Side-chain replacements in a nanobody directed at an Mth938 domain-containing protein

A tryptophan set in a loop is the most distinctive residue of the site examined here, on the Mth938 domain-containing protein of neognath birds. The binder is a nanobody. All structures are computer models, and every effect on binding is predicted by assessing those models, not measured.

Target sequence: MSSPEIASLSWGQMKVKGCSTTYKDCKVWPGGSRTWDWRETGTNHSPGVQPADLEEVVKKGVKTLVIGRGMSEALQVPQSTVDYLKRNGIDVLVLQTEKAVAEYNALAARGVQVGGVFHSTC

Starting nanobody: ELQLVESGGGLVQAGGSLTVSCAASGFDDTKSPQGWSRQAPGKERELVAYINSKGKKKYEDTVKGRFTISRDNAKNTLYLQMNSLKPEDTAMYYCARAREDEPGGLYWGQGTQVTVSG

Predicted structure:
Amino acid sequence: MSSPEIASLSWGQMKVKGCSTTYKDCKVWPGGSRTWDWRETGTNHSPGVQPADLEEVVKKGVKTLVIGRGMSEALQVPQSTVDYLKRNGIDVLVLQTEKAVAEYNALAARGVQVGGVFHSTC
Amino acid sequence: ELQLVESGGGLVQAGGSLTVSCAASGFDDTKSPQGWSRQAPGKERELVAYINSKGKKKYEDTVKGRFTISRDNAKNTLYLQMNSLKPEDTAMYYCARAREDEPGGLYWGQGTQVTVSG
């Protein structure tokens, strides 16, 4: 299954090609996407993204995982979360969300099994 | 009950100025991310400006230098000061606010009309 293109990004609004849902926070993987609901894991901007937030995407067998840490980079990504991905053999990119979406789409267009989690507000 | 209510729209001559306001009620976090979008007839809603929880401001390129977003946390009110208005700025202006811990999208007001003539 291929990684879906992120069709648009603006503050607080993301669309994934082939999906009718408009997301604020979004998880994407080869073959799918869904709302990234921070209440499922108890995530906040600080201390930031937890391994639990990424587990679903990791289980889809991605080679690279892109983290969009917000339009103003307010979402922290602790080293422990980066280390979790590395231990699972996953290349990780932590970027401001506009740059994160651009890099994700570039990887997806090249046929890379890329996944991501994206925060489209702060 | 969560509400965002815009006000301050109206008719203004090209080159003029106008401030629109957005009063929030029912929101606990007066510093949550907030922004303005606009929608002209027959066009998609587009972002105008936003201010994040740390006070960082960002503007759409066509309004930079003319528009200023600000907020008054004590009044839970968001502002957009619009200067050097052009007919192209004619649109319904909507405020939006995020609740960062919730899975839903932005909360939106009903909008206030800004019409720039001449």
């Amino acid at each position: 299954m291929s990684s879906p293109e992120i069709a648009s990004l603006s503050w607080g609004q993301m669309k994934v090609k082939g999906c009718s849902t408009t997301y604020k926070d979004c998880k994407v993987w080869p073959g799918g996407s869904r709302t990234w609901d921070w209440r499922e894991t108890g995530t906040n901007h600080s201390p930031g993204v937890q391994p639990a937030d990424l587990e679903e995407v990791v289980k889809k067998g991605v080679k690279t995982l892109v983290i969009g840490r917000g339009m103003s980079e307010a979402l922290q990504v602790p080293q422990s979360t980066v280390d979790y991905l590395k231990r699972n053999g996953i290349d990780v990119l932590v970027l401001q969300t506009e740059k994160a979406v651009a890099e994700y789409n570039a990887l997806a267009a090249r046929g890379v099994q890329v996944g991501g989690v994206f925060h489209s507000t702060c | 009950e969560l509400q965002l209510v815009e006000s301050g729209g109206g008719l203004v001559q090209a080159g003029g100025s106008l401030t629109v306001s957005c009063a929030a009620s029912g929101f606990d976090d007066t510093k949550s991310p907030q922004g303005w979008s606009r929608q002209a007839p027959g066009k998609e809603r587009e972002l105008v400006a936003y201010i994040n929880s740390k006070g960082k401001k960002k503007y759409e390129d066509t309004v930079k230098g003319r528009f200023t977003i600000s907020r008054d946390n004590a009044k839970n009110t968001l502002y957009l000061q619009m200067n050097s208005l052009k007919p192209e700025d004619t649109a319904m202006y909507y405020c939006a606010r995020a609740r960062e811990d919730e899975p839903g999208g932005l909360y939106w007001g009903q909008g206030t009309q800004v019409t720039v003539s001449g």

Numbering is sequential along each chain and follows no antibody scheme. Initially, the target's Trp11 lies against the binder's Pro33 (CDR1), Leu47 (framework), Tyr50 (CDR2) and Leu106 (CDR3), while the rest of CDR3 reaches target residues including Lys24, Arg39, His45 and Thr121. Every replacement is made in the binder, and each design is compared with the working design, the highest ranked so far.

1. With K31N, E100L and G105E, the design ranks lower than the starting nanobody. Glu100 in CDR3 originally rests against the target's His45 and hydrogen bonds to its His119 and Thr121, whereas Gly105 only grazes target Lys24 and Lys31 in CDR1 has no steady partner. A leucine side chain cannot form those bonds, but the variant has no reliable pose, so the cause remains open.

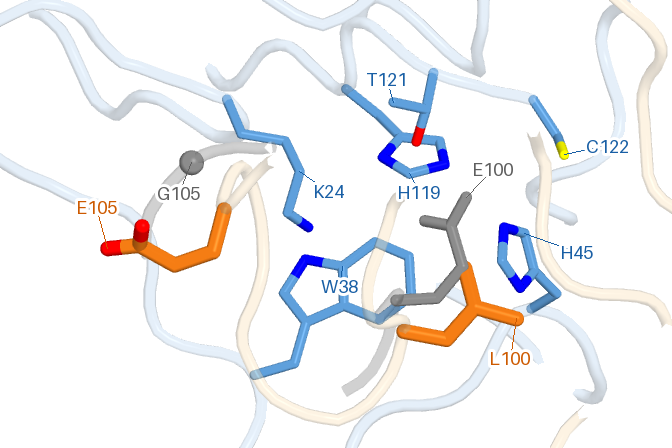
E100L and G105E are laid onto the earlier pose, with old side chains in gray, new ones in orange and target residues, including Lys24, His45, His119 and Thr121, in blue. The close-ups each come from a single predicted structure, whose polar contacts are dashed; the description keeps to bonds found in a majority of the models.

2. The pair R99D and P103Y also ranks lower. In the starting CDR3, Arg99 brushes the target's Lys24, and Pro103 sits against its Asp37 and Arg39. The replacements reverse a charge and release a backbone constraint at once, and without a dependable model their effects cannot be separated.

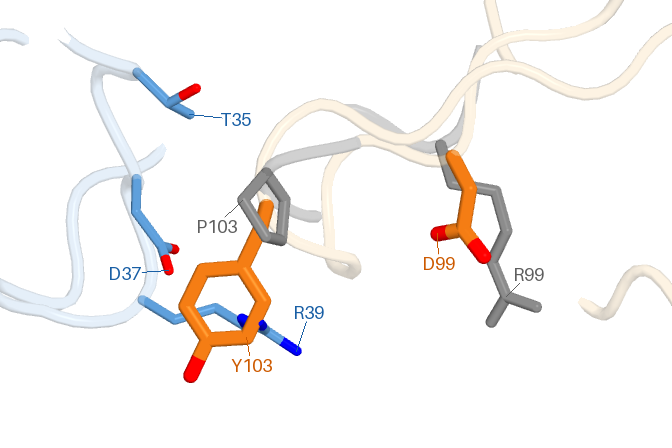
R99D and P103Y are overlaid on the earlier pose near target Thr35, Asp37 and Arg39.

3. G35Q alone ranks lower, leaving the starting nanobody as the working design. Gly35, at the end of CDR1, makes marginal contact with the target's Trp11. The variant cannot be placed with confidence, but a reasonable inference is that glutamine needs more room than exists beside the indole ring.

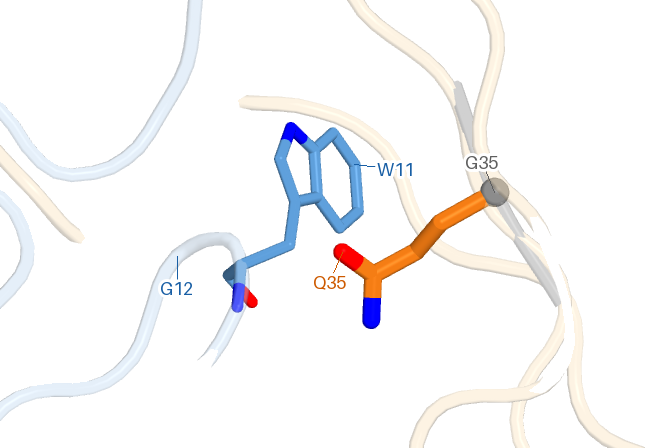
G35Q is superimposed on the earlier pose beside target Trp11 and Gly12.

4. Combining E100L, E102N and P103Y ranks far higher, and this becomes the working design. The pose shifts. Leu100 gives up the glutamate's hydrogen bonds and lies against the target's His45 and Cys122. The backbone hydrogen bond at binder position 102 moves from target Lys24 to Asn44. Where proline met target Asp37 and Arg39, Tyr103 covers Trp38, Arg39, Gly42 and Asn44, with a backbone hydrogen bond to the last. In the binder's framework, Glu44 gains a hydrogen bond to target Thr22, and Arg45 and Leu47 gain backbone bonds to target Gln13. Meanwhile, binder Asn52 leaves target Cys122, and binder Leu106 leaves target Gly12. Nonpolar leucine and a broad aromatic ring plausibly suit the shifted pose. Both also occur in the lower-ranked designs above, however, so the credit belongs to the combination.

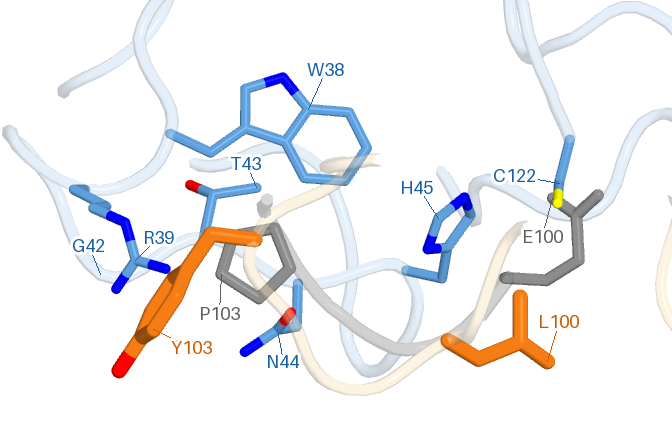
E100L and P103Y are shown with the old binder laid onto the new pose, among target Trp38, Arg39, Asn44, His45 and Cys122.

5. Y50A with L100F ranks far lower than the new working design. Tyr50 lies against the target's Trp11, and Leu100 against its His45 and Cys122. Alanine may leave the tryptophan less covered, and phenylalanine may fit poorly where leucine sits, although no trustworthy pose is available to support either reading.

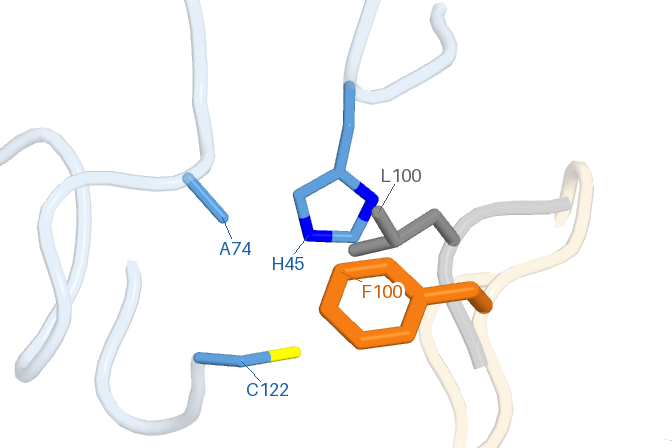
L100F is shown with target His45, Ala74 and Cys122.

6. The design carrying G104V and G105W ranks far lower. Gly104 makes a backbone hydrogen bond to the target's Lys24, which Gly105 only skims. The variant has no well-defined placement. Glycine allows turns and close approaches that larger residues resist, so the added bulk may distort this stretch of CDR3.

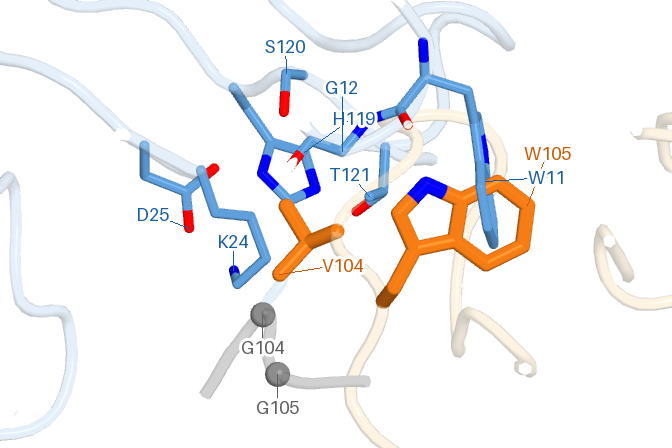
G104V and G105W are laid onto the earlier pose near target Trp11, Lys24, Asp25 and Thr121.

7. D101N, a single replacement, ranks lower. Asp101 scarcely reaches the target's Asn44, and Asn101 is similarly peripheral to its Trp38 and Asn44. Farther away, the framework hydrogen bonds to target Thr22 and Gln13 disappear. Removing the charge may alter how the nanobody sits, but the local contacts do not explain the result.

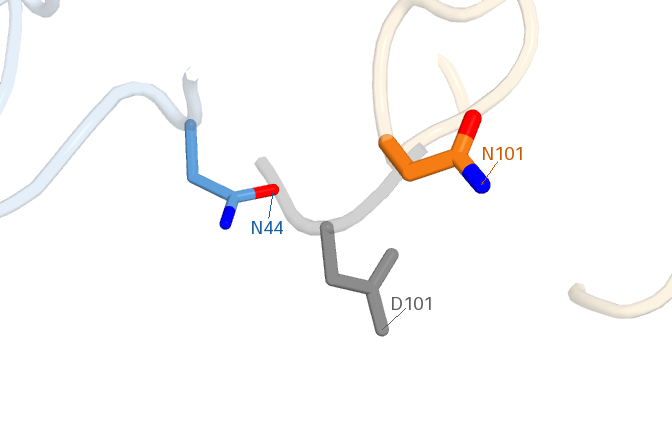
D101N is shown beside target Asn44.

8. Together, Y50T and G105Y rank lower. Thr50 still meets the target's Trp11, and Tyr105, despite its size, grazes target Lys24 much as glycine does. Binder Pro33 gains contact with target Ser72, and binder Tyr103 and Gly104 gain backbone hydrogen bonds to target Lys24 and Thr121, respectively, but the framework bonds to target Thr22 and Gln13 are lost. Threonine may cover the tryptophan less well than an aromatic ring, though neither replacement is isolated.

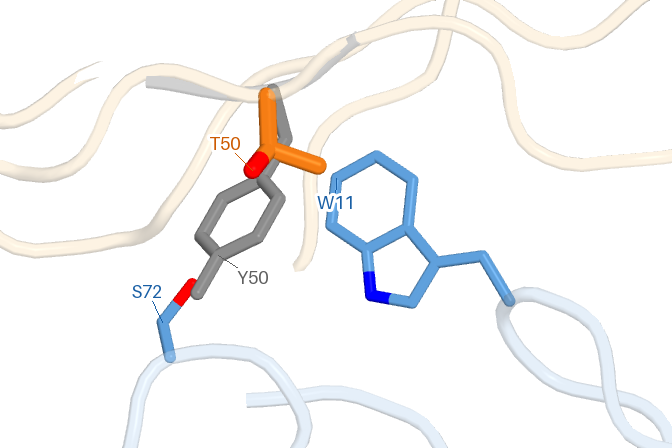
Y50T is shown near target Trp11 and Ser72, with the old binder laid onto the new pose.

9. With R99H and G104W, the design ranks far lower. In the working design, Arg99 has only a glancing contact with the target's His45, while Gly104 bonds through the backbone to its Lys24. No credible pose emerges. As in design 6, a large residue at position 104 is a possible cause, but it again has a companion.

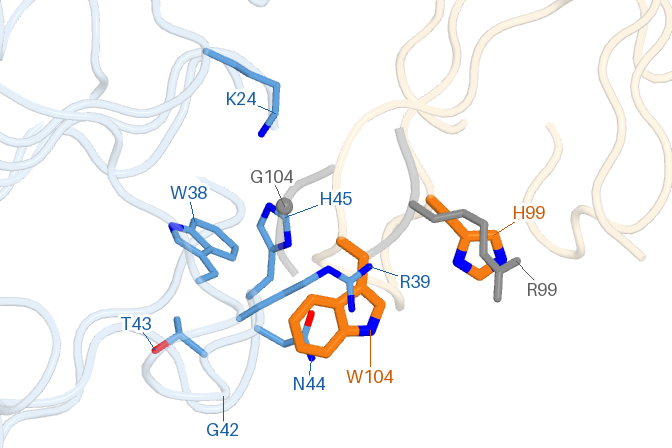
R99H and G104W are overlaid on the earlier pose among target Lys24, Trp38, Arg39, Asn44 and His45.

10. The triple replacement P33Y, L100D and Y103S ranks far lower. It alters the binder's contacts with target Trp11 and Cys122 at position 33, with target His45 and Cys122 at position 100, and with the surface around target Trp38 at position 103. The resulting geometry is uncertain. Burying an aspartate's charge would be costly, and serine offers little of tyrosine's packing surface.

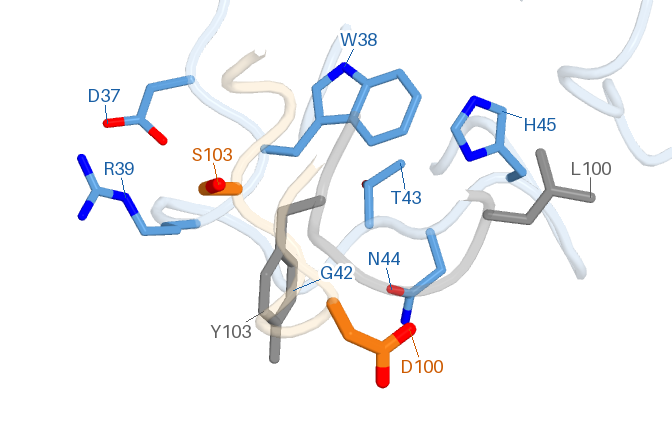
L100D and Y103S are shown with target Trp38, Arg39, Gly42, Asn44 and His45.

11. P33V with K57T ranks higher, and both are carried forward. Val33 keeps the proline's contact with target Cys122 but, in this model, not that with Trp11. Position 57 in CDR2 has no steady partner before or after. Binder Tyr50 gains a hydrogen bond to target Ser72, and binder Ala98 settles against target Trp11 and Thr121, while the framework bonds to target Thr22 and Gln13 vanish. Those bonds are therefore not required for a higher rank. Valine may let the loops seat better, though Thr57 could contribute indirectly.

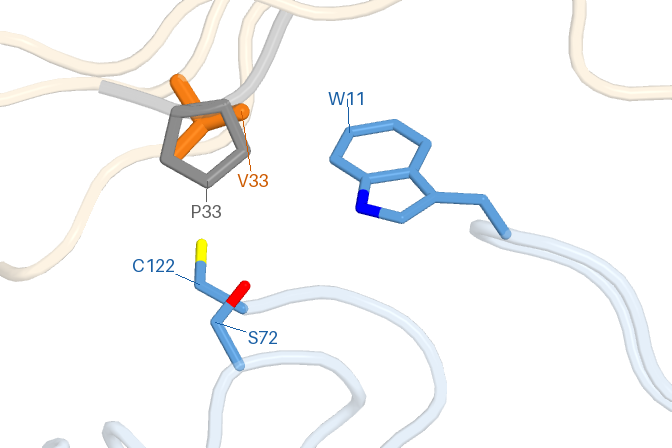
P33V is shown with target Trp11, Ser72 and Cys122.

12. Introducing G104W and L106W gives a design that ranks far lower. Leu106 is nestled among the target's Trp11, Gly12, Lys24 and Thr121, close to the backbone bond between binder Gly104 and target Lys24. The indole rings probably overfill this region, although the variant cannot be positioned reliably.

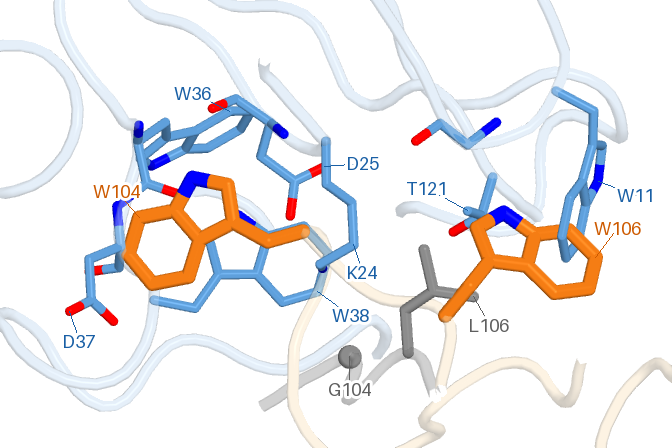
G104W and L106W are superimposed on the earlier pose near target Trp11, Gly12, Lys24, Trp38 and Thr121.

13. Y50P and Y103V together rank far lower. Tyr50 covers the target's Trp11 and hydrogen bonds to its Ser72, while Tyr103 spreads over its Trp38, Arg39 and Gly42. The new contacts are unresolved. Both aromatic rings are removed, and proline may also disturb the strand leading into CDR2.

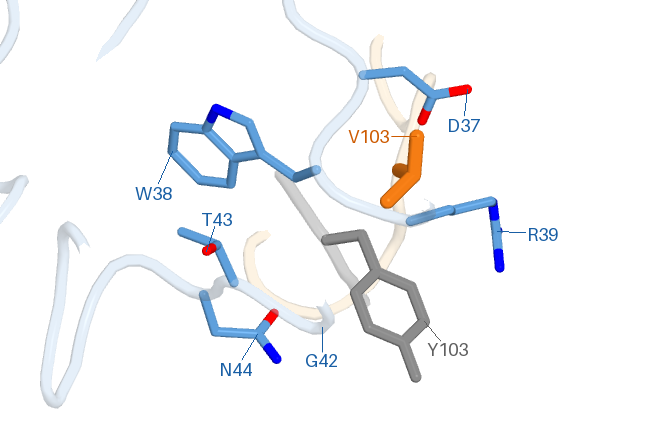
Y103V is laid onto the earlier pose beside target Trp38, Arg39, Gly42 and Asn44.

14. The combination of A96M and L106W ranks far lower. Ala96, at the base of CDR3, and Leu106 both adjoin the target's Trp11, and both replacements add volume. No dependable complex is obtained. Crowding around the tryptophan would fit this result and design 12, but L106W is never tested alone.

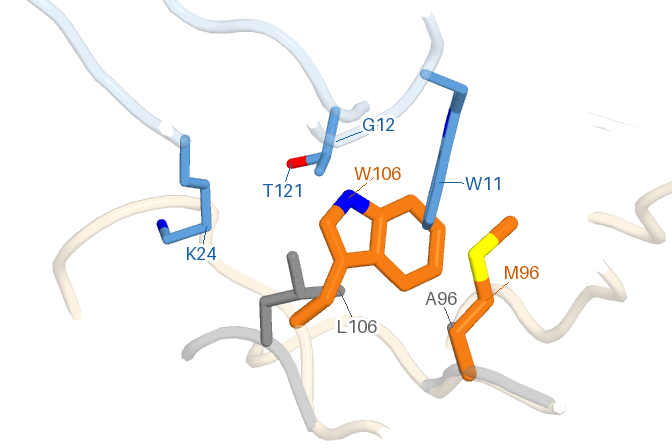
A96M and L106W are overlaid on the earlier pose with target Trp11, Gly12, Lys24 and Thr121.

15. N52T ranks about level with the working design and is not retained. Although Asn52 in CDR2 touches the target's Ser72 and Cys122 in the starting complex, it now has no steady partner, and neither does threonine. Exchanging small polar residues away from the contact surface plausibly matters little.

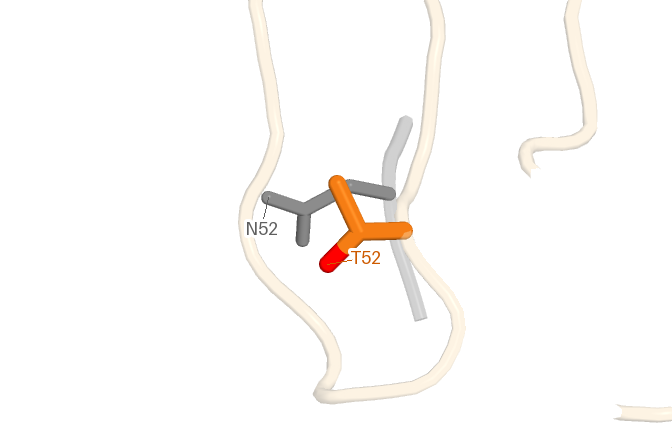
N52T is shown with no target residue close enough to be drawn.

16. With A98M, L100Y and D101S, the design ranks far lower. Ala98 fits against the target's Trp11 and Thr121, Leu100 meets its Cys122 and His45 with a backbone hydrogen bond to the histidine, and Asp101 merely brushes its Asn44. The variant's placement is unreliable, but larger residues at positions 98 and 100 may hold CDR3 away from the surface.

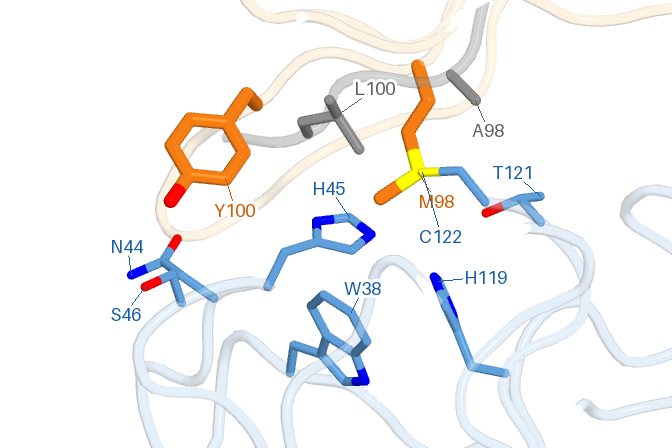
A98M and L100Y are shown among target Trp38, Asn44, His45, His119, Thr121 and Cys122.

17. A98L, G104W and L106D likewise rank far lower, with no convincing pose. The original residues together engage the target's Trp11, Gly12, Lys24 and Thr121. Aspartate might in principle pair with that lysine, but it would put a charge where leucine supplies nonpolar packing, and the accompanying replacements may crowd the site.

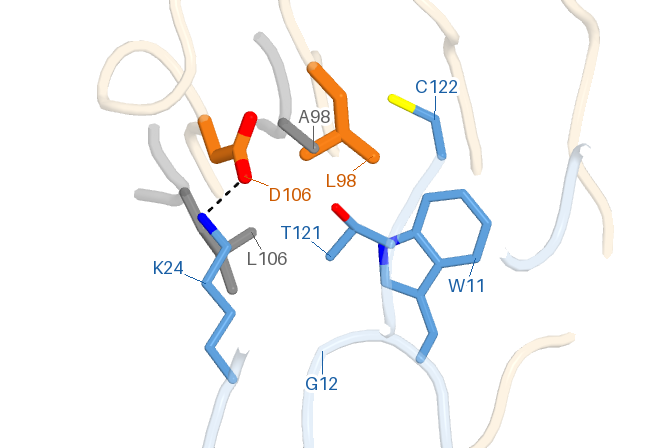
A98L and L106D are shown with target Trp11, Gly12, Lys24, Thr121 and Cys122.

18. On its own, G105E ranks lower. Gly105 has no steady contact in the working design, and glutamate only grazes the target's Lys24, forming no salt bridge. Binder Tyr50 trades its hydrogen bond to target Ser72 for packing against Met71 and Ser72, and binder Tyr103 gains a backbone bond to target Lys24. Binder Ala98 loses target Thr121, and binder Asn102 loses its backbone bond to target Asn44. These scattered changes suggest that glycine helps set the loop's shape.

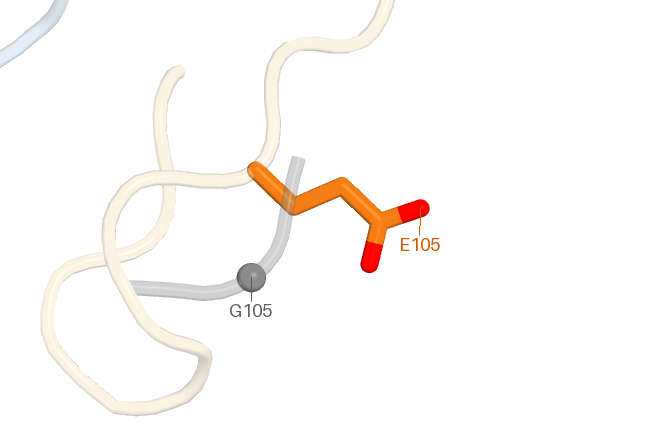
G105E is shown without target residues, none being near enough to draw.

19. R99D alone ranks higher and is kept. Arginine and aspartate both make only marginal contact with the target's His45, so the contacts do not explain the gain. An electrostatic effect or a change in CDR3 conformation is possible. The same replacement is part of the lower-ranked design 2, so any benefit may depend on its neighbours or be masked by them.

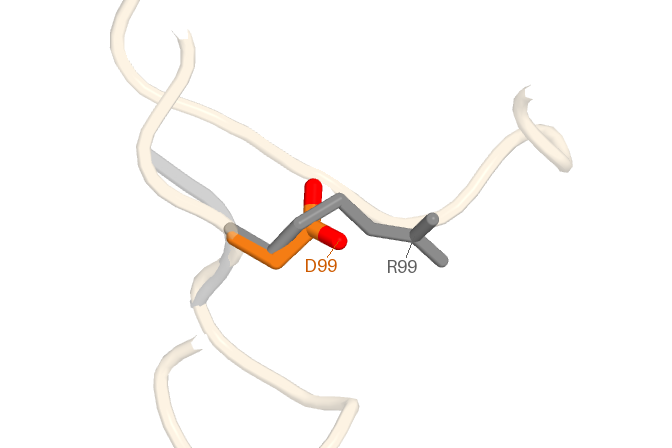
R99D is shown with no target residue within drawing distance.

Design 19 is the best overall. It carries P33V, K57T, R99D, E100L, E102N and P103Y, ranks far higher than the starting nanobody, and has a confidently predicted interface.

Final nanobody: ELQLVESGGGLVQAGGSLTVSCAASGFDDTKSVQGWSRQAPGKERELVAYINSKGKTKYEDTVKGRFTISRDNAKNTLYLQMNSLKPEDTAMYYCARADLDNYGGLYWGQGTQVTVSG

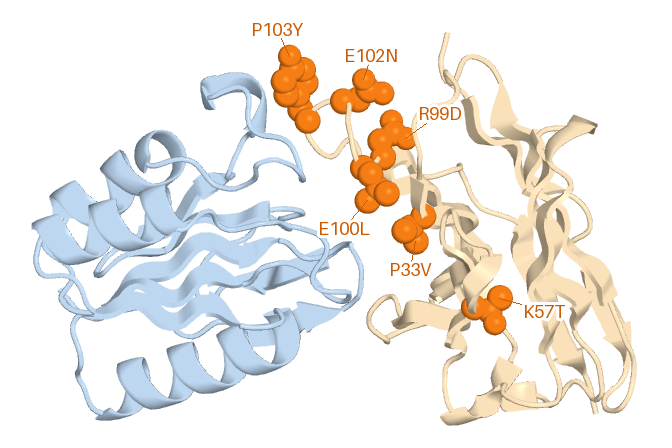
The whole final complex is shown with the target in pale blue, the binder in pale orange and the side chains that differ from the start as orange spheres.

The predictions favor a binder that surrounds the target's Trp11 with closely fitted, mostly nonpolar side chains. In the final model these are the binder's Val33, which touches the tryptophan here, together with Leu47, Leu106, the small Ala96 and Ala98, and the aromatic Tyr50, which also hydrogen bonds to target Ser72. Nearby, binder Glu44 forms a salt bridge with target Lys15 and binder Arg45 meets target Ser10 and Gln13, although such framework contacts vary between models.

Along CDR3, the predictions favor a medium aliphatic residue at position 100 against target His45 and Cys122, asparagine at 102, and an aromatic ring at 103 across target Trp38, Arg39 and Gly42, all supported as a set. Backbone hydrogen bonds tie this loop to target Lys24, Asn44 and His45. Glycine is preferred at binder positions 104 and 105, and aspartate at 99 and 101, though neither aspartate makes much contact.

The predictions disfavor glutamine at binder position 35, asparagine at 101 and glutamate at 105, each tested alone. On the weaker evidence of combined replacements, they also disfavor added bulk at 96, 98, 104, 105 and 106, aromatic rings at 100, aspartate in place of Leu100 or Leu106, and loss of the tyrosine rings at 50 and 103.